Mutational analysis of a nanobody designed against a Bifidobacterium antitoxin

Target, an antitoxin from Bifidobacterium: MSGTIHADRRYRDETNLLRLVEHLEHAFADASQVDSADALESDRRLFNSVAMEMLQAQESARRLSDEFLSSAPALPWKELRGLRNIIVHQYDEIESHALYESATANVKSLLEQLRPYVATIEDE

Starting nanobody (both chains numbered sequentially): QVQLQESGGGLVQAGGSLRLSCAASGIIGRPAYAAWYRQTPGKQRERIAIIFKYGSTYYVDSVKGRFTISRDDAKNTMYLQMNSLIPEDTAVYYCNLLGDVGSEQQKFWGRGTQVTVSS

Here is the predicted structure of the unmutated complex.
Amino acid sequence: MSGTIHADRRYRDETNLLRLVEHLEHAFADASQVDSADALESDRRLFNSVAMEMLQAQESARRLSDEFLSSAPALPWKELRGLRNIIVHQYDEIESHALYESATANVKSLLEQLRPYVATIEDE
Amino acid sequence: QVQLQESGGGLVQAGGSLRLSCAASGIIGRPAYAAWYRQTPGKQRERIAIIFKYGSTYYVDSVKGRFTISRDDAKNTMYLQMNSLIPEDTAVYYCNLLGDVGSEQQKFWGRGTQVTVSS
């Protein structure tokens, strides 16, 4: 039944978009507890939290359907999805300035761009 | 067992206001997000407002500027302040939250409360 497959995809997109937003907000909240990349690097617990939340955000974005991604072509989906590959393969080489900038300025910009989609994505 | 109970619905004239409450029991910790949905007969439920754990809010255009979602995690209660009501706002309003049960996240729904806006 091909109709069932399409309905399942829509459920996943709403859930994954909301999870994407939740993880981005968490990363931003934790990164914003300090005022510099050096301060983030010096707080191992915050650094690890921000890195993990950014990984979870990337994973949520990766699970969005091609249909949804086609409806939002202006968003930097390639860059967000690519972060996971860098973190997974080079975890002990994460540069603290790049992580801090990603979790603060880039997340803030991405959340602003996601706002209309969060407001309108249909449940079920 | 997690339970959600909406209250504050009723009959109101156009231009009026209502405040809906959603009291949650059986929850430990702060939900990742909470939302209000509404449904008219024969239509799909519509998510109209959502609030995330760290305070970001999102609204559909039809209620933006008129409705305000808020949460009080100390009371395990979520609110929807509804101002400038119009007959098109007539619906059953449901609260919803995403909470953890063991290692899995689950959505929880209230029973709904009727809001009727007369012209």

All structures were computed, and each change in binding reflects how a predictive model rated the variant's interface rather than a measurement.

The predicted effect of Y54A+Y59F on binding was essentially null. In the nanobody's CDR2, Tyr54 had hydrogen-bonded to target His26 and rested against His26 and Ala29, whereas alanine only grazed Glu25 and His26. Position 59 lost a faint contact with target Ala119. The nanobody shifted, and new contacts, including a hydrogen bond from its Tyr58 to target Glu25, may have offset the losses. The starting design remained the template.

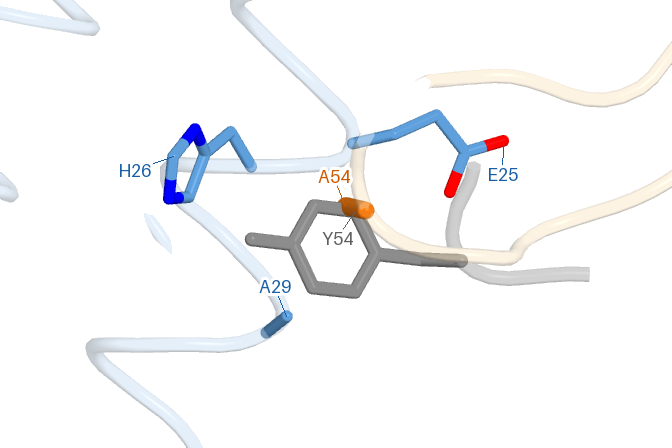
Y54A near target Glu25, His26 and Ala29, with the old side chain in gray, the new one in orange and target residues in blue. These views use one predicted model apiece and draw its polar contacts as dashes; some don't hold up in repeat predictions, and the text doesn't count them.

Y33D greatly destabilized the modelled complex and was discarded. Tyr33 in CDR1 had lain against target Leu18, and the variant could not be placed reliably on the target. Aspartate probably failed because it offers little nonpolar surface to a leucine and brings negative charge near target Glu22.

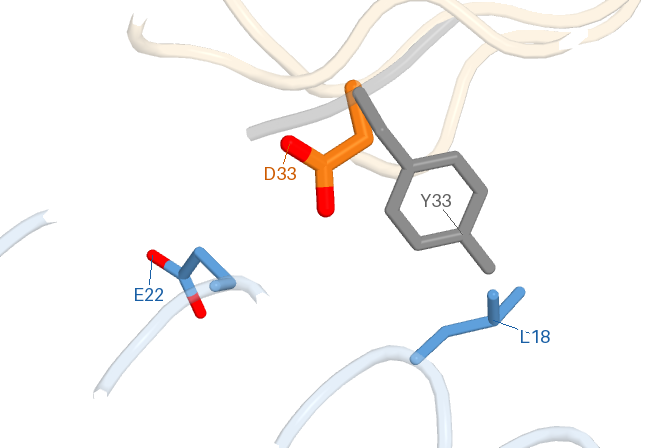
Y33D overlaid on the template's pose, with target Leu18 and Glu22.

Y58M+Y59K worsened predicted binding sharply and was not kept. Tyr58 in CDR2 had covered target Val21, Arg115 and Val118, while Tyr59 was marginal to the interface. No dependable binding mode emerged. A flexible methionine may be a poor substitute for a flat ring across these helical residues, although the lysine could also have contributed.

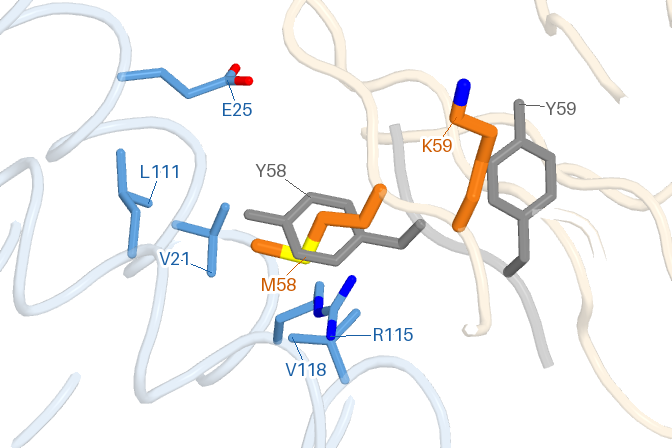
Y58M+Y59K with target Val21, Glu25, Leu111, Arg115 and Val118.

The predicted affinity of K53R+Y54Q rose above that of the template. Lys53 in CDR2 had made no persistent contact, but arginine formed a salt bridge with target Glu22. Gln54 lay against target Glu25 and His26, without tyrosine's hydrogen bond. The broad guanidinium group suits this acidic helix face and plausibly explained the gain, though neither mutation was tested alone. This variant became the template.

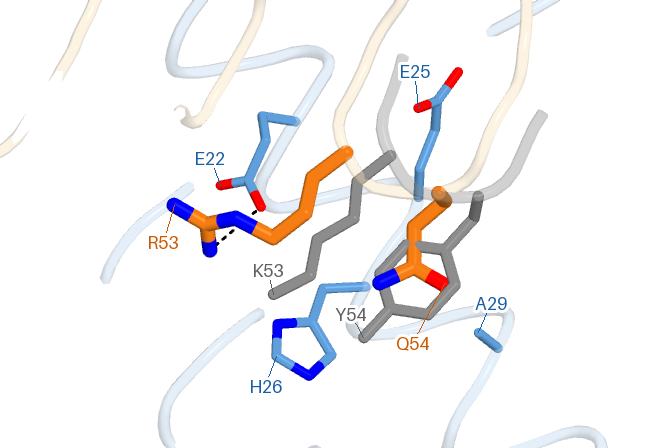
K53R+Y54Q with target Glu22, Glu25, His26 and Ala29.

The computed effect of S56Y+Y58D was strongly unfavorable, and the template was retained. In CDR2, Ser56 had hydrogen-bonded to target Glu25, and Tyr58 had rested on target Arg115 and Val118. The variant's position was uncertain. Tyrosine may have been too large for the serine's site, while aspartate replaced a packing surface with a charge near Glu25.

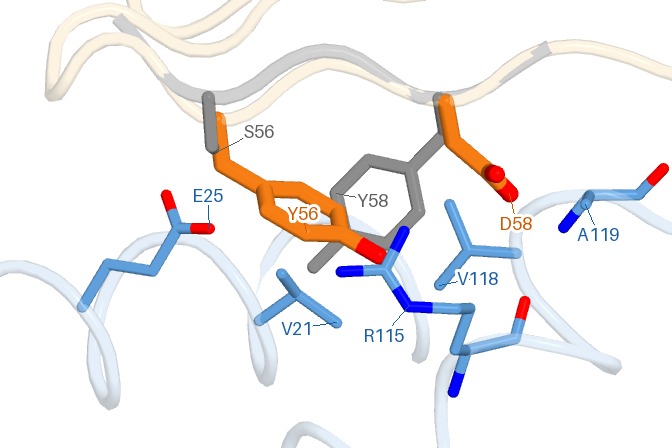
S56Y+Y58D overlaid on the template's pose, with target Val21, Glu25, Arg115, Val118 and Ala119.

I50V+Q105I severely destabilized the predicted complex and was dropped. Ile50 in CDR2 had contacted target Leu18, and Gln105 in CDR3 had hydrogen-bonded to target Arg19. Valine is one carbon shorter and the isoleucine side chain cannot hydrogen-bond, so both contacts were at risk. Without a credible model of the complex, their roles could not be separated.

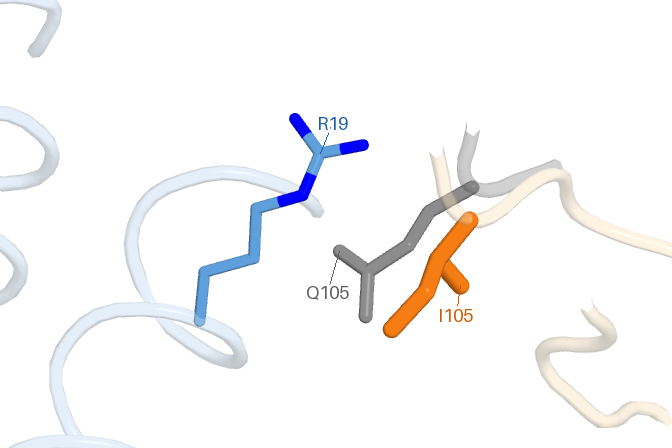
Q105I overlaid on the template's pose, with target Arg19.

R53Y+Y58W+L98H+K107R made computed binding much worse and was set aside. In the template, Arg53 paired with target Glu22, and Tyr58 lay on target Arg115 and Val118. In CDR3, Leu98 brushed target Arg19, while Lys107 formed a salt bridge with Glu14, hydrogen-bonded to Thr15 and contacted Tyr11. The variant had no well-defined placement. Lost charge at 53 and added bulk elsewhere were all possible causes.

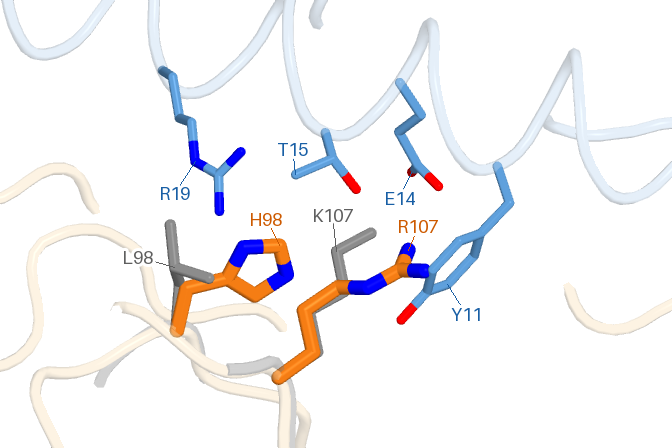
L98H+K107R overlaid on the template's pose, with target Tyr11, Glu14, Thr15 and Arg19.

The expected affinity of Y58Q+Y59H sank far below that of the template, which was kept. No reliable arrangement of the two chains was found. Because Tyr59 had only skimmed target Ala119, the likelier cause was the exchange of the Tyr58 ring for a polar amide, which would cover target Arg115 and Val118 poorly.

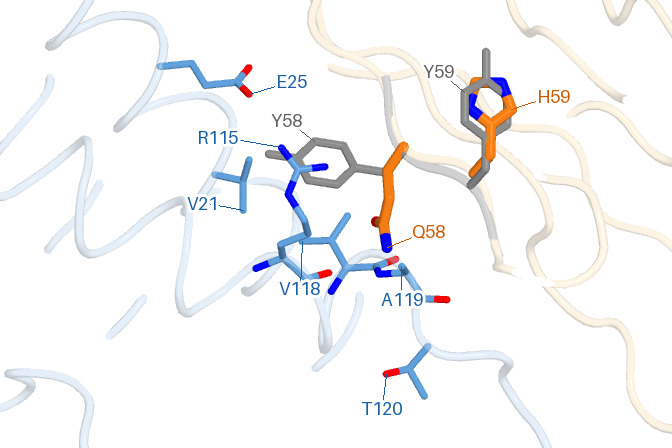
Y58Q+Y59H overlaid on the template's pose, with target Val21, Glu25, Arg115, Val118, Ala119 and Thr120.

For F52W+Y59F, the predicted effect was highly unfavorable, and neither mutation was adopted. Phe52 in CDR2 had sat among target Leu18, Val21, Glu22, Glu25 and Val118, and the variant could not be positioned with confidence. Since Y59F had been tolerated alongside Y54A, the result suggested that tryptophan was too large for this enclosed site.

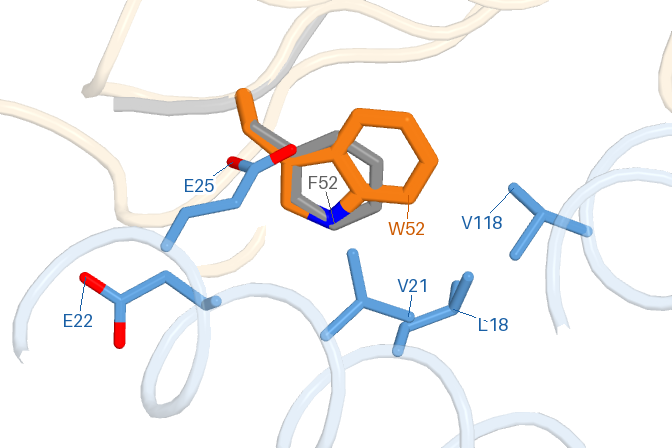
F52W overlaid on the template's pose, with target Leu18, Val21, Glu22, Glu25 and Val118.

F52Y+Y58D markedly destabilized the computed complex and was rejected. The two original rings had together covered target residues on two helices, including Val21 and Val118, and no trustworthy structure was obtained without them. Tyr52 would add a hydroxyl to a partly nonpolar site, but Asp58 had already appeared in a poorly rated variant and might have sufficed to explain the loss.

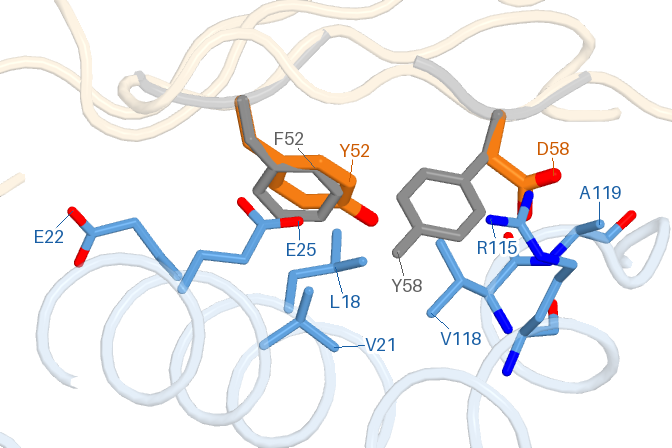
F52Y+Y58D overlaid on the template's pose, with target Leu18, Val21, Glu22, Glu25, Arg115, Val118 and Ala119.

Y58E+Y59K greatly weakened predicted binding and was not carried forward. The binding mode was again unresolved. Glutamate might in principle pair with target Arg115, but it would also approach Glu25 and leave Val118 poorly covered. The result was consistent with a need for tyrosine's shape at 58 more than for a complementary charge.

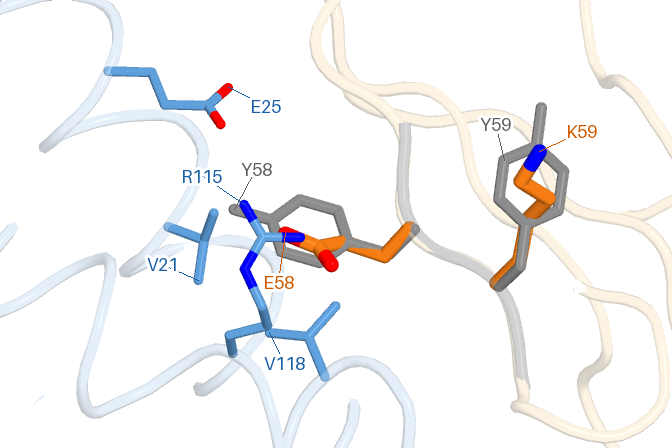
Y58E+Y59K overlaid on the template's pose, with target Val21, Glu25, Arg115 and Val118.

With F52L, modelled affinity climbed above that of the template. Of the target residues that had surrounded Phe52, leucine kept a firm contact only with Val21. However, nanobody Tyr33 gained a hydrogen bond to target Glu22, and Gln54 gained one to Glu25, although framework Tyr37 lost one to Glu14. The smaller nonpolar side chain may have let its neighbors settle against the helix. F52L was incorporated into the template.

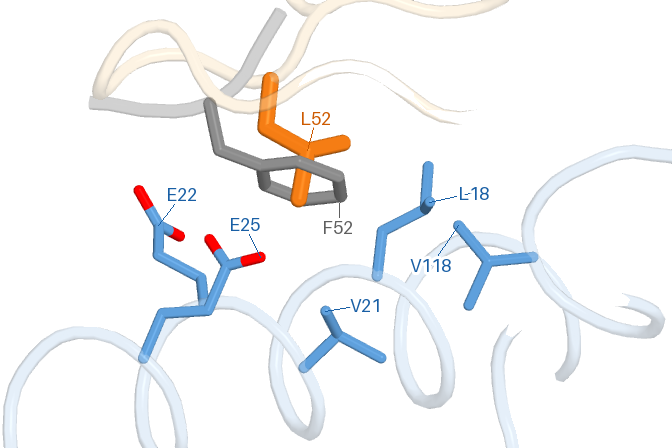
F52L with target Leu18, Val21, Glu22, Glu25 and Val118.

The modelled effect of I28L+R53L+Q54F+Q106E was very unfavorable, so the template stood. Ile28 in CDR1 and Gln106 in CDR3 had made no lasting contacts, whereas Arg53 had paired with target Glu22 and Gln54 had hydrogen-bonded to Glu25. The variant lacked a convincing placement. Presenting two nonpolar side chains to these glutamates was a plausible cause.

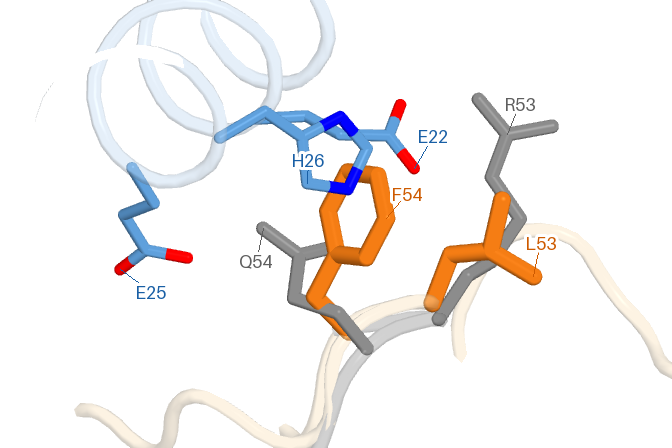
R53L+Q54F overlaid on the template's pose, with target Glu22, Glu25 and His26.

G29V+D100E substantially destabilized the predicted complex and was discarded. Position 29 in CDR1 had no regular contact before or after. Asp100 in CDR3 had formed a salt bridge with target Arg19, which the longer glutamate did not maintain despite its identical charge. Nanobody Gln54 also lost its contacts with target Glu22 and Glu25, a distant change that the local contacts did not explain.

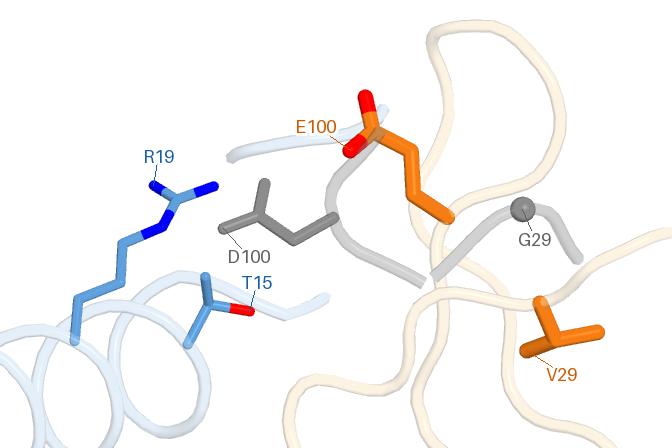
G29V+D100E with target Thr15 and Arg19.

I28L+G29V+Q54Y+Q105A improved predicted binding and became the template. Positions 28 and 29 stayed out of steady contact. The restored Tyr54 rested on target His26, giving up glutamine's contacts with Glu22 and Glu25. Gln105 had lain against target Thr15, whereas alanine lightly touched the Arg9 to Tyr11 loop. The smaller residue may have let CDR3 reposition, but no single mutation could be credited. Because this variant carried Val29 and also lost the salt bridge from Asp100 to target Arg19, neither feature alone seemed to explain the preceding result.

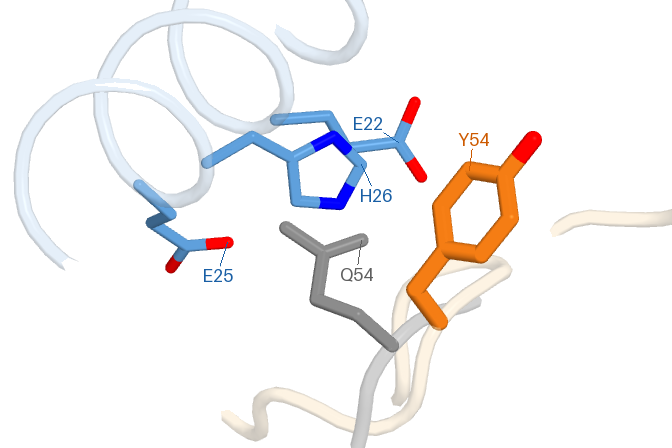
Q54Y with target Glu22, Glu25 and His26.

The computed affinity of L52Y+Y58T+Y59I+L98P fell well below that of the template, which was retained. Leu52 had contacted target Val21 and Glu22, Tyr58 had covered Val21, Arg115 and Val118 while hydrogen-bonding to Glu25, and Tyr59 had grazed Ala119. Leu98 had lain against target Tyr11, Glu14 and Thr15. No reliable complex was obtained. Crowding at 52, lost coverage at 58 and a proline constraining CDR3 could each have contributed.

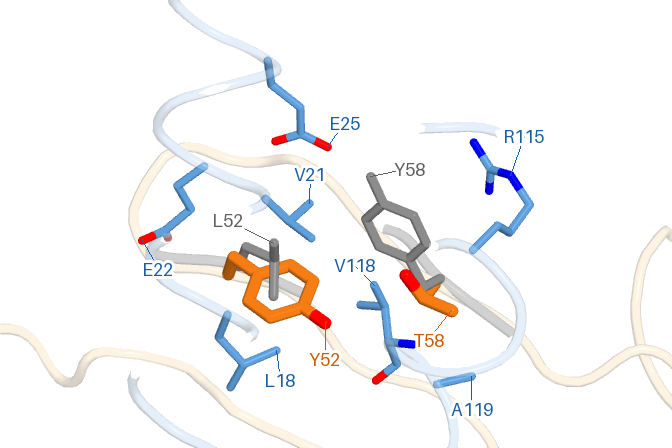
L52Y+Y58T overlaid on the template's pose, with target Leu18, Val21, Glu22, Glu25, Arg115, Val118 and Ala119.

The predicted effect of P31L+R53L+Y54F+Q106K was strongly unfavorable, and it was not adopted. Pro31 in CDR1 and Gln106 had contributed little or no contact, and Tyr54 had rested on target His26. Arg53, although near the like charge of target Arg19, had engaged Glu22 through a salt bridge and a backbone hydrogen bond. The variant's placement was uncertain. Leucine's inability to pair with Glu22 was one possible cause, though removing the proline might also have altered CDR1.

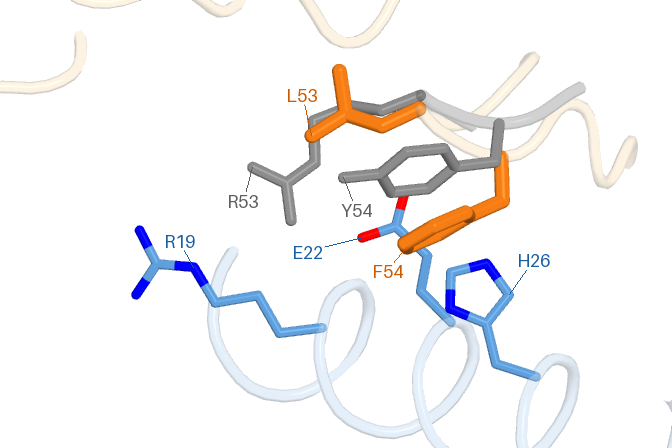
R53L+Y54F overlaid on the template's pose, with target Arg19, Glu22 and His26.

The best design carried I28L+G29V+F52L+K53R+Q105A relative to the start, with tyrosine restored at 54. Its interface was modelled with confidence, and its predicted binding was far better than that of the starting nanobody.

Final sequence: QVQLQESGGGLVQAGGSLRLSCAASGILVRPAYAAWYRQTPGKQRERIAIILRYGSTYYVDSVKGRFTISRDDAKNTMYLQMNSLIPEDTAVYYCNLLGDVGSEAQKFWGRGTQVTVSS

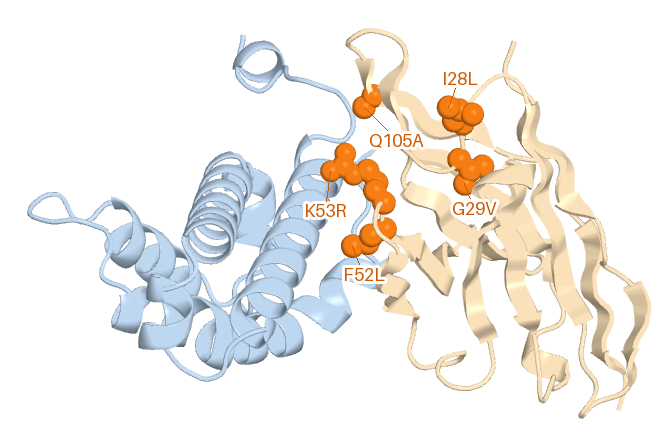
The final complex, with the target in pale blue, the nanobody in pale orange and side chains differing from the start as orange spheres.

Overall, the predictions favored nonpolar coverage of target Leu18, Val21 and Val118, bordered by polar partners for the neighboring glutamates. Nanobody Tyr33 and Ile50 covered Leu18, and Tyr58 spanned Val21, Arg115 and Val118. Every replacement of Tyr58 fared much worse, although each came with other mutations. Position 52 favored a compact nonpolar residue, with leucine preferred to phenylalanine. Target Glu22 was well served by Arg53 and Tyr33, and Glu25 by the hydroxyls of Ser56 and Tyr58, while position 54 accepted alanine, glutamine or tyrosine. The unchanged Arg47 and Lys107 paired with target Glu14, Tyr37 hydrogen-bonded to Glu122, and CDR3 reached Tyr11 through Leu98 and Arg9 through Asp100. The predictions argued most directly against aspartate at 33 and, from combined mutations, against losing Tyr58, placing tyrosine or tryptophan at 52, or making 53 and 54 both nonpolar.